# Tuning an antibody against GemA

The starting design is an antibody Fv modelled against the regulatory protein GemA from Pseudomonadota. Every structure and outcome here is a prediction, with no laboratory measurement behind it.

Target sequence: MTDRRRAMIGKLHVARQQIGMAEEDYRAMLARVGEGKTSSTTLTLPQLDRALAEMKRLGFVPKPPQKAGKRPTPTDERERYMAKVEALLADAGRPWEYADATAKRMYQIDKVAWLDLAQLRSLMVALEIEARRHGRGTEPWEK

Starting design: VH: QVQLVQSGAEVKKPGASVKVSCKAFGYTFTSHEIHWVRQAPGQGLEWVGWISPYSGKTNYAQKFQGRVTMTRDTSISTAYMELSRLRSDDTAVYYCARSNHYNLRLDIWGQGTMVTVSS VL: DIQMTQSPSSVSASVGDRVTIACRASESVRNFVNWYQQRPGKAPQLLIYAASKLQSGVPSRFSGSGSGTDFTLTINSLQPEDFATYYCQQEYGRRSTFGGGTKLEIK

Predicted starting complex, target first:
């Protein structure tokens, strides 16, 4: 129990850092899954599991087990993120210029195409969080 | 099937203005920036600027700032480039080209419009 | 603005030869370099984007490499249709710029 709990809290920490989630978005997510609790150390094991599931939906990619399988290249990941950004914009009825404006706000970079992989991922996550707040692509918390 | 079709050749005197059109076919006009590139006879390619057909926002090469105006009419999927106070060294073929926002490449080019400025 | 210096300005070669064309940026453009082919009397056509990626429909004898400031276009086993002028372009700076061009002529 203690080791599993510590591991899950650690994974949340890694997930937040990987996707570049803003402090207020992170605390709001914890409050939703934890019935108002805003610290990961106060969540129950089921609540921690729900928080990790939400981080995965928002773009957290846990380290996969070592296998002799094909792994995505950075080029493959970039193309998937770009396609997801385009899909999120289309669903919201917004032009590509909206994503460029988002990149300007987040990074002072005028074009999404100029973002590095980590920056592009963070932009995609920001658009995905916005879509969830407007009821687009939301998923039930319980399961 | 995707193409850009430009207006015909123009002959102008020094000091006049010219307006070249570029009509888009086969894709959503407002989804891609339109770039303008010119080529003087026997010379290389020179970037003039771009326009966003969605917002009308423009970005011009410093050399042309104050002399070039890029506009568009989204109802007929057409971009325009107007160059004023023409000089003989503005004689060139003027191309429009579509930019791909994924990788910022000019993947579709118009056929070019010859503009001749002669005294 | 970022200057693109292209070399050589011209090269003579025979069908079947291997040709390398260089392009140097005055400051880093990361991998935001495109290569275009222009045949006489025609509009330019995109060959390579993102420094090394082939545009759809471009033969595999064309390849691009480089990052930062130094870039190359390589044509393996020249064909008669490859005799044209080649241009590099950067799309990273505030304003885009082209190299001066390399005319590839049959020997």
């Amino acid at each position: 129990m203690t080791d599993r709990r510590r591991a899950m809290i650690g994974k949340l920490h890694v997930a937040r850092q990987q996707i570049g989630m803003a402090e207020e978005d992170y605390r709001a997510m914890l409050a939703r899954v934890g019935e108002g609790k805003t610290s990961s150390t106060t969540l129950t094991l089921p609540q921690l599991d729900r928080a990790l599931a939400e981080m995965k939906r928002l773009g957290f990619v846990p380290k996969p087990p070592q296998k002799a399988g094909k792994r995505p290249t950075p080029t493959d990941e970039r193309e998937r993120y770009m396609a997801k950004v385009e899909a999120l914009l289309a669903d919201a009825g917004r032009p590509w210029e909206y994503a460029d404006a988002t990149a300007k706000r987040m990074y002072q970079i005028d074009k999404v195409a100029w973002l590095d992989l980590a920056q592009l991922r963070s932009l995609m996550v920001a658009l995905e969080i916005e879509a969830r707040r407007h009821g687009r692509g939301t998923e039930p918390w319980e399961k | 099937q995707v193409q850009l079709v430009q207006s015909g050749a123009e002959v102008k005197k020094p000091g006049a203005s010219v307006k070249v059109s570029c009509k888009a076919f086969g894709y959503t006009f407002t989804s891609h920036e339109i770039h303008w590139v010119r080529q003087a006879p026997g010379q290389g390619l020179e970037w003039v600027g771009w326009i966003s057909p969605y917002s009308g926002k423009t970005n011009y090469a410093q050399k042309f700032q104050g002399r070039v105006t890029m506009t568009r009419d989204t109802s007929i999927s057409t971009a325009y480039m107007e160059l004023s106070r023409l000089r003989s060294d503005d004689t060139a073929v003027y191309y429009c080209a579509r930019s791909n926002h994924y990788n910022l490449r000019l993947d579709i080019w118009g056929q070019g419009t010859m503009v001749t400025v002669s005294s | 603005d970022i200057q693109m210096t292209q070399s050589p300005s011209s090269v003579s070669a025979s069908v079947g030869d291997r040709v390398t064309i260089a392009c140097r940026a005055s400051e880093s453009v990361r991998n935001f370099v495109n290569w275009y082919q222009q045949r006489p009397g025609k509009a330019p056509q995109l060959l390579i984007y993102a420094a090394s990626k082939l545009q759809s429909g471009v033969p595999s004898r064309f390849s691009g490499s480089g990052s930062g400031t130094d870039f190359t276009l390589t044509i393996n086993s020249l064909q008669p249709e490859d005799f044209a002028t080649y241009y590099c372009q950067q799309e990273y700076g505030r304003r885009s710029t082209f190299g001066g061009g390399t005319k590839l002529e049959i020997k």

Residues are numbered sequentially along each chain, not by an antibody scheme.

The light chain gathers around target W114: light-chain F32 and Y92 rest against it, while R30 and E91 form hydrogen bonds with it. In CDR-H3, heavy-chain L104 meets target A113 and W114, heavy-chain H101 lies against target W96, and heavy-chain Y102 covers target M82 and E86 on a helix. In CDR-H2, heavy-chain S52, Y54 and S55 surround target E97. Heavy-chain E33 forms a salt bridge with target K111 but also sits near the like-charged target D100.

Each round mutates the parent sequence, meaning the best design so far.

Round 1. Light-chain R30->N shortens a CDR-L1 arginine that hydrogen bonds to the backbone of target W114. The mutation is predicted to destabilize the complex severely. No reliable binding pose emerges, but a plausible reason is that asparagine cannot reach the backbone as arginine does.

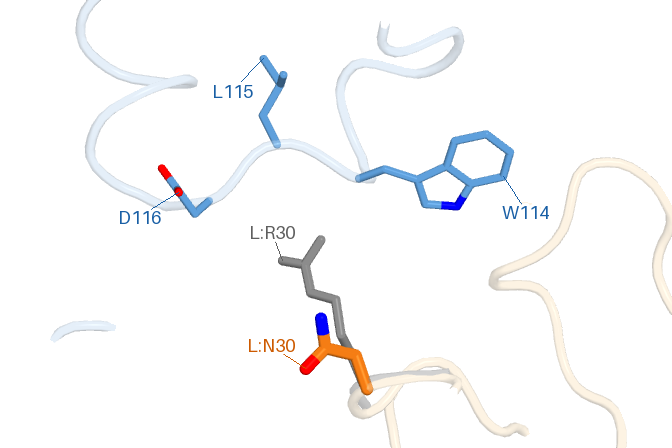
Light-chain R30->N on the parent's pose near target W114, L115 and D116, with the old side chain gray, the new one orange and target residues blue. These views use one predicted model apiece and draw its polar contacts as dashes; the text goes by what most predictions agree on, which may be fewer bonds.

Round 2. Heavy-chain S52->N enlarges a CDR-H2 serine that hydrogen bonds to target E97. The predicted effect is strongly negative. The antibody can no longer be placed with confidence, perhaps because the larger amide crowds a tight spot.

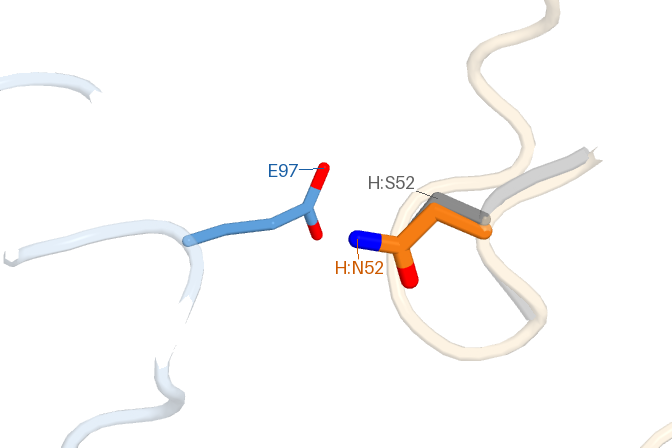
Heavy-chain S52->N on the parent's pose, beside target E97.

Round 3. Light-chain G93->S adds a side chain where a CDR-L3 glycine grazes target W114. A large destabilization is predicted, with no dependable pose. The loop may need glycine's small size or its unusual backbone freedom.

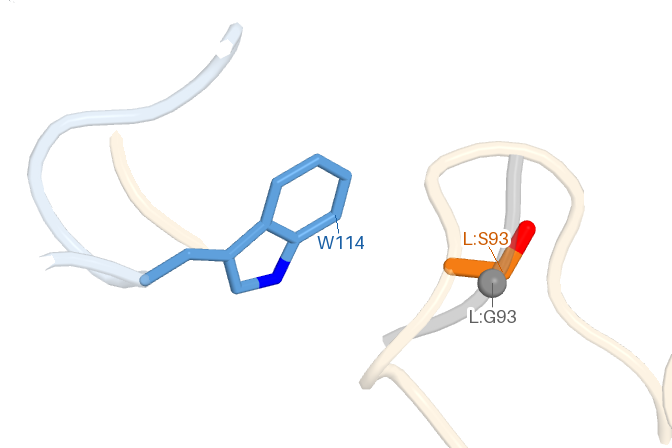
Light-chain G93->S on the parent's pose, beside target W114.

Round 4. Light-chain E91->M replaces a CDR-L3 glutamate whose backbone hydrogen bonds to target W114. This is predicted to stabilize the complex, and M91 enters the parent sequence. The backbone bond survives, while the pose shifts and heavy-chain Y102 and N103 lose hydrogen bonds to target R78. These contacts do not explain the gain, though removing a charge near a hydrophobic patch may help.

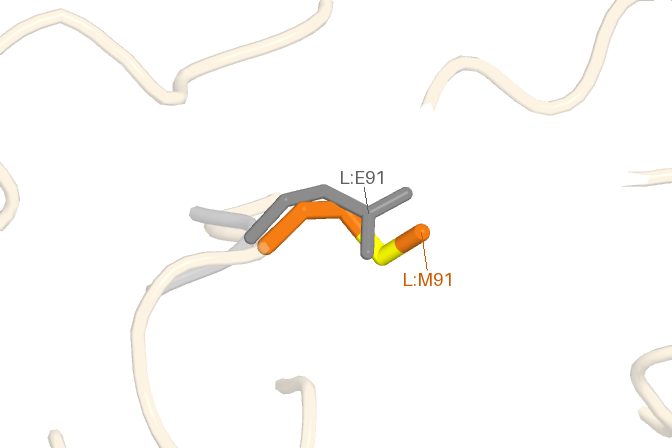
The old and new side chains of light-chain E91->M.

Round 5. Heavy-chain Y102->W enlarges the CDR-H3 ring lying on target M82 and E86. The predicted effect is positive, so W102 is kept. Tryptophan retains both contacts and adds target E79 and A83, suggesting that its broader ring covers this helix face more fully.

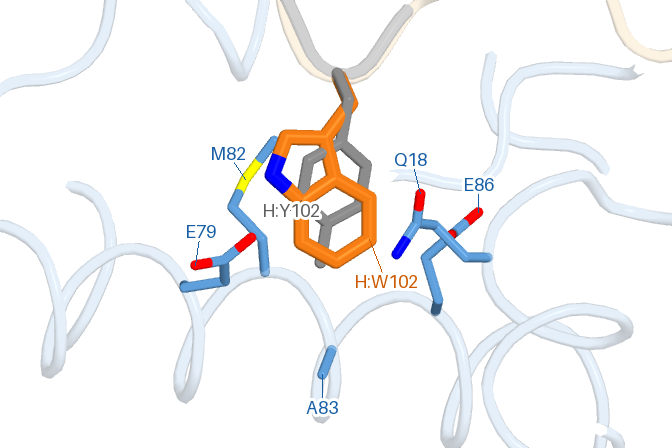
Heavy-chain Y102->W in the new pose, with target E79, M82, A83 and E86.

Round 6. Light-chain Y92->E puts an acid in place of a CDR-L3 ring resting against target W114. The mutation is predicted to destabilize the complex and is dropped. In a shifted pose, glutamate only brushes the tryptophan, so the likely cost is lost aromatic packing.

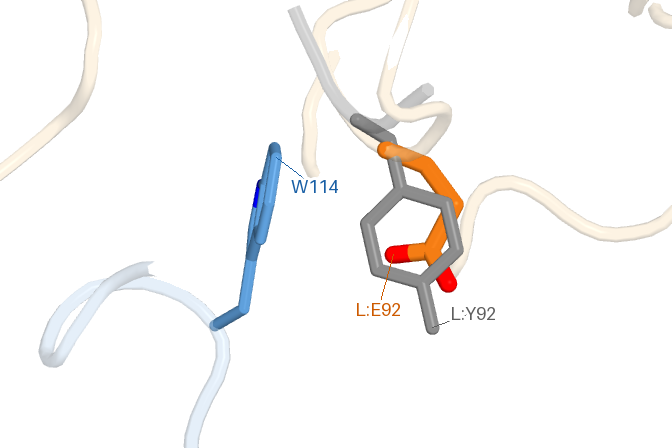
Light-chain Y92->E beside target W114.

Round 7. Heavy-chain S55->R brings a positive charge to a CDR-H2 position that hydrogen bonds to target E97. Here the predicted effect is negative. The pose moves, and arginine touches target E97, W141 and E142, with a backbone hydrogen bond to E97. Heavy-chain S52 also gains packing against that glutamate. The added contacts may not repay the cost of fitting in a long, flexible side chain.

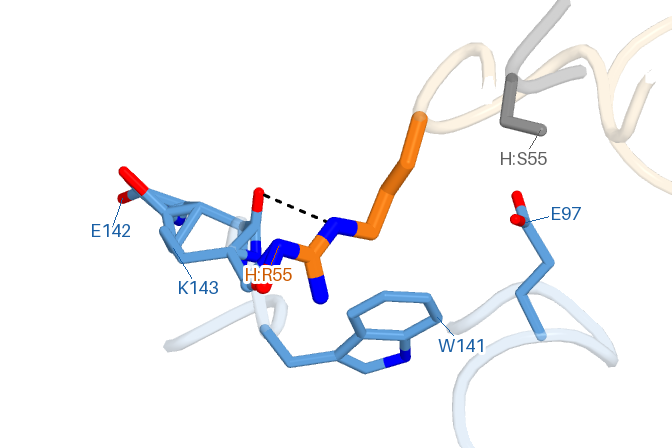
Heavy-chain S55->R with target E97, W141, E142 and K143.

Round 8. Heavy-chain H32->I changes a CDR-H1 residue with no lasting target contact. Predicted stability is essentially unchanged, and the parent sequence keeps histidine. Although the pose shifts, isoleucine finds no consistent partner either, which may be why it matters so little.

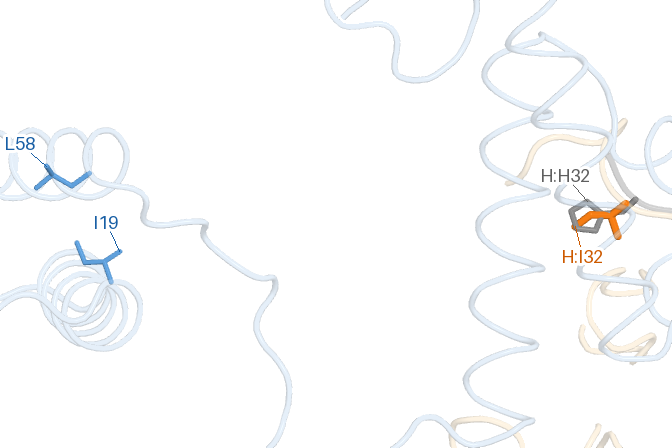
Heavy-chain H32->I with target I19 and L58.

Round 9. Heavy-chain L104->I moves a branch point in the CDR-H3 side chain that meets target A113 and W114. This is predicted to destabilize the complex sharply, leaving no trustworthy pose. Both residues are hydrophobic and equal in size, so shape is the probable issue: isoleucine branches closer to the backbone.

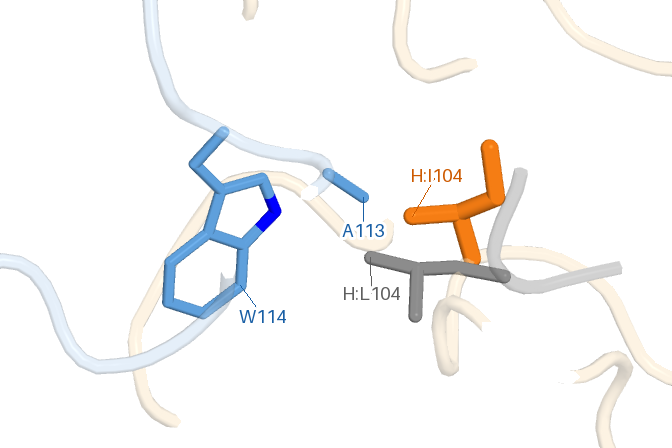
Heavy-chain L104->I on the parent's pose, with target A113 and W114.

Round 10. Heavy-chain R98->E reverses a charge at the base of CDR-H3, where arginine has no regular contact with the target. The predicted effect is negative. Glutamate has no such contact either, but the pose shifts and heavy-chain W102 picks up target W96. The contacts leave the loss unexplained; arginine may help support the loop's shape.

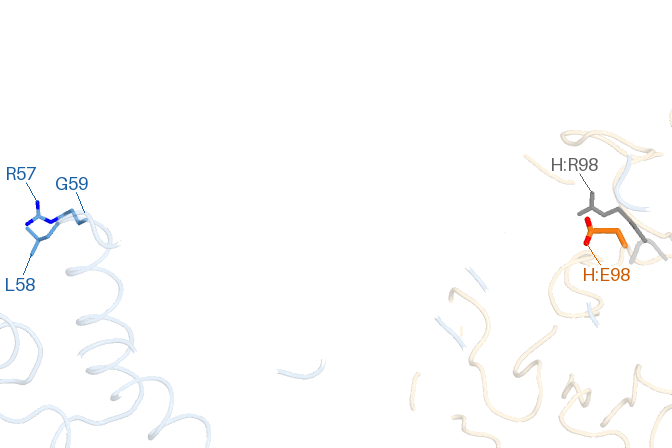
Heavy-chain R98->E with target R57, L58 and G59.

Round 11. Light-chain R30->Q tries a longer amide than asparagine in place of the arginine bonded to the backbone of target W114. Destabilization is predicted, and arginine stays. Glutamine makes no persistent target contact, which suggests that both amides lack the reach or charge this position needs.

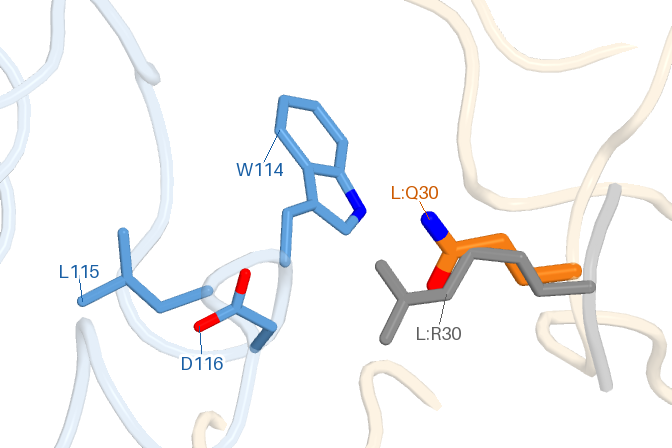
Light-chain R30->Q near target W114, L115 and D116.

Round 12. Heavy-chain S52->A removes the hydroxyl that hydrogen bonds to target E97. The mutation is predicted to stabilize the complex and joins the parent sequence. Alanine nestles against that glutamate as the pose adjusts. Heavy-chain Y54 and S55 gain backbone hydrogen bonds to target E97, and heavy-chain W102 gains a hydrogen bond to target E86. Together with round 2, this suggests that smallness matters more here than polarity.

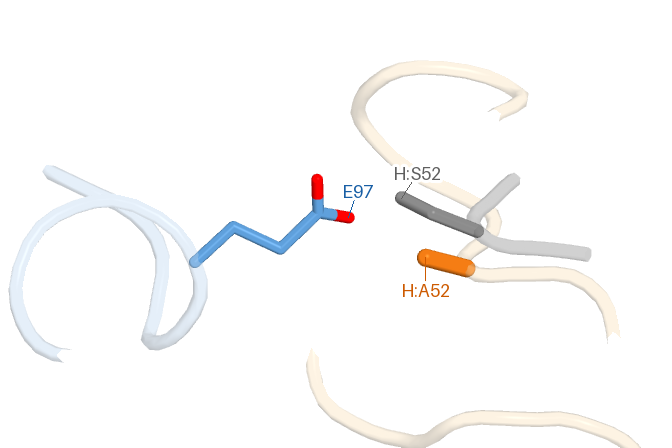
Heavy-chain S52->A beside target E97.

Round 13. Light-chain Y92->F takes the hydroxyl off the ring that leans on target W114. The predicted effect is about neutral, so tyrosine remains. Phenylalanine makes the same contact. Set beside the glutamate result, this points to the ring as the useful part.

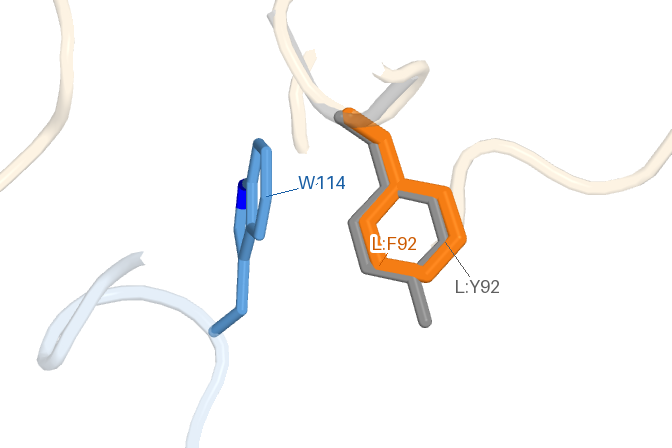
Light-chain Y92->F in the new pose, beside target W114.

Round 14. Light-chain F32->V shrinks a CDR-L1 side chain that covers target A113 and W114. The predicted effect is heavily negative, and no convincing pose remains. Valine is hydrophobic too, but probably too short to fill the space the ring leaves.

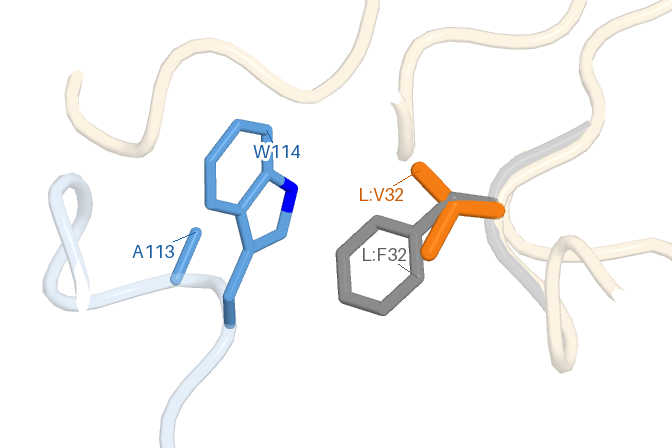
Light-chain F32->V on the parent's pose, with target A113 and W114.

Round 15. Heavy-chain Y54->N replaces a CDR-H2 tyrosine that lies against target P95 and E97 and bonds to the latter through its backbone. Asparagine is predicted to destabilize the complex. All those contacts persist, so they offer no clear explanation, though the smaller residue may bury less surface.

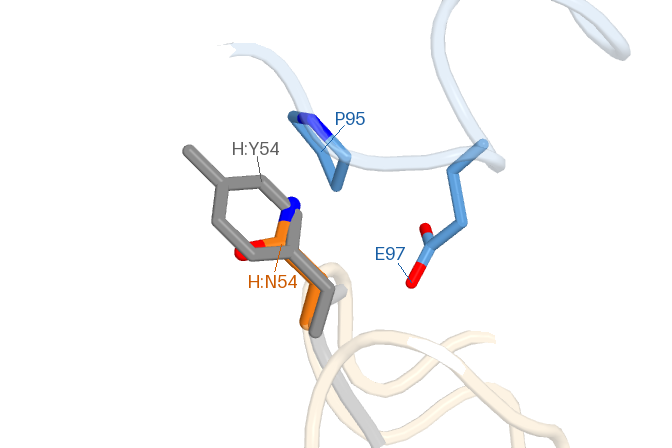
Heavy-chain Y54->N with target P95 and E97.

Round 16. Heavy-chain S31->F puts a large ring at a CDR-H1 position with no sustained target contact. The prediction is a less stable complex, and serine stays. Phenylalanine reaches target R94 and P95, while the pose shifts and heavy-chain W102 loses a backbone hydrogen bond it makes to target R78 in the parent. The added bulk may push the antibody into a poorer overall fit.

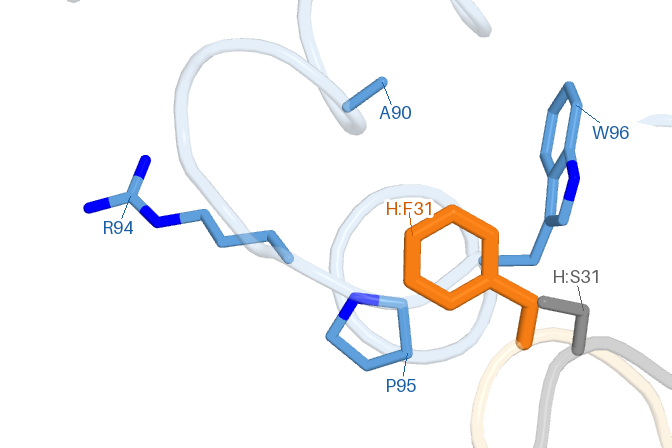
Heavy-chain S31->F with target A90, R94, P95 and W96.

Round 17. Heavy-chain S99->L adds hydrophobic bulk at a CDR-H3 position that lacks a consistent target partner. The predicted effect is positive, and L99 is carried forward. Leucine only skims target K111, but in the shifted pose heavy-chain L104 also meets that lysine, and the backbones of heavy-chain S31 and target W96 form a hydrogen bond. Backbone bonds from heavy-chain Y54 to target E97 and from heavy-chain W102 to target R78 are lost. The benefit is probably indirect, through a reseating of the loops.

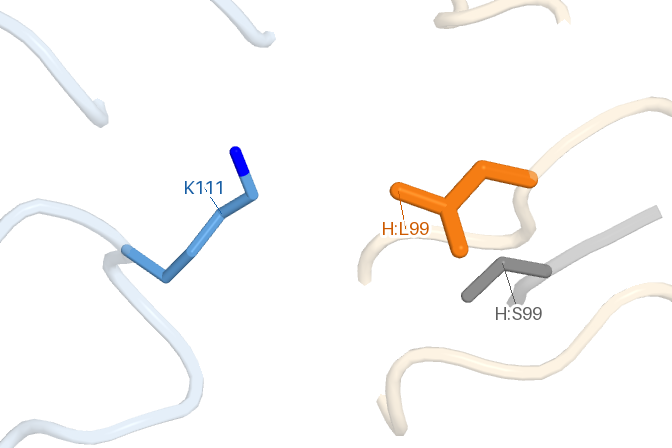
Heavy-chain S99->L near target K111.

The best design combines heavy-chain S52->A, S99->L and Y102->W with light-chain E91->M. It is predicted to form a far more stable complex than the starting design, with a confidently modelled interface.

Final design: VH: QVQLVQSGAEVKKPGASVKVSCKAFGYTFTSHEIHWVRQAPGQGLEWVGWIAPYSGKTNYAQKFQGRVTMTRDTSISTAYMELSRLRSDDTAVYYCARLNHWNLRLDIWGQGTMVTVSS VL: DIQMTQSPSSVSASVGDRVTIACRASESVRNFVNWYQQRPGKAPQLLIYAASKLQSGVPSRFSGSGSGTDFTLTINSLQPEDFATYYCQQMYGRRSTFGGGTKLEIK

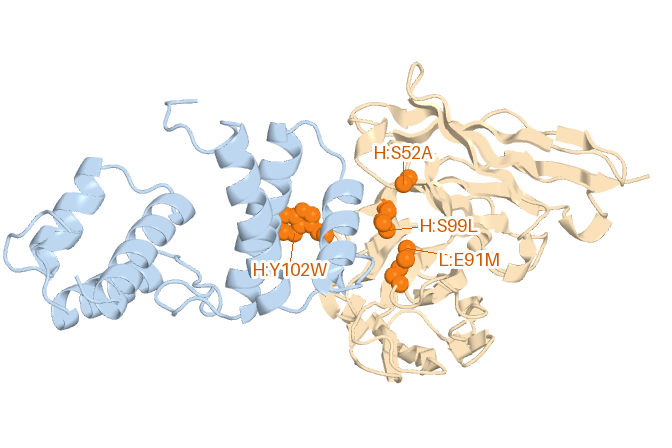
The whole final complex, with GemA pale blue, the antibody pale orange and the side chains that differ from the start as orange spheres.

So what does GemA want from a binder? Around target A113 and W114, the predictions favor a closely fitted hydrophobic cluster: aromatic rings at light-chain 32 and 92, leucine at heavy-chain 104, and methionine over glutamate at light-chain 91. Arginine at light-chain 30 ties this cluster to the target backbone.

On the target helix running through E79 to E86, they favor a broad tryptophan at heavy-chain 102, which also joins heavy-chain H32 and H101 against target W96. Around target E97, the preference is for small residues at heavy-chain 52 and 55, alanine and serine respectively, with tyrosine at 54 resting on target P95. Leucine at heavy-chain 99 appears to play a supporting part. The final model also has salt bridges from heavy-chain E33 to target K111 and from light-chain K53 to target E79, though no mutation tests them.

The predictions argue against trading the contact rings for smaller side chains, shortening light-chain R30, changing the branching at heavy-chain 104 or reversing the charge at heavy-chain 98. They also disfavor added bulk at light-chain 93 and at heavy-chain 31, 52 and 55, even where the larger residue touches more of the target.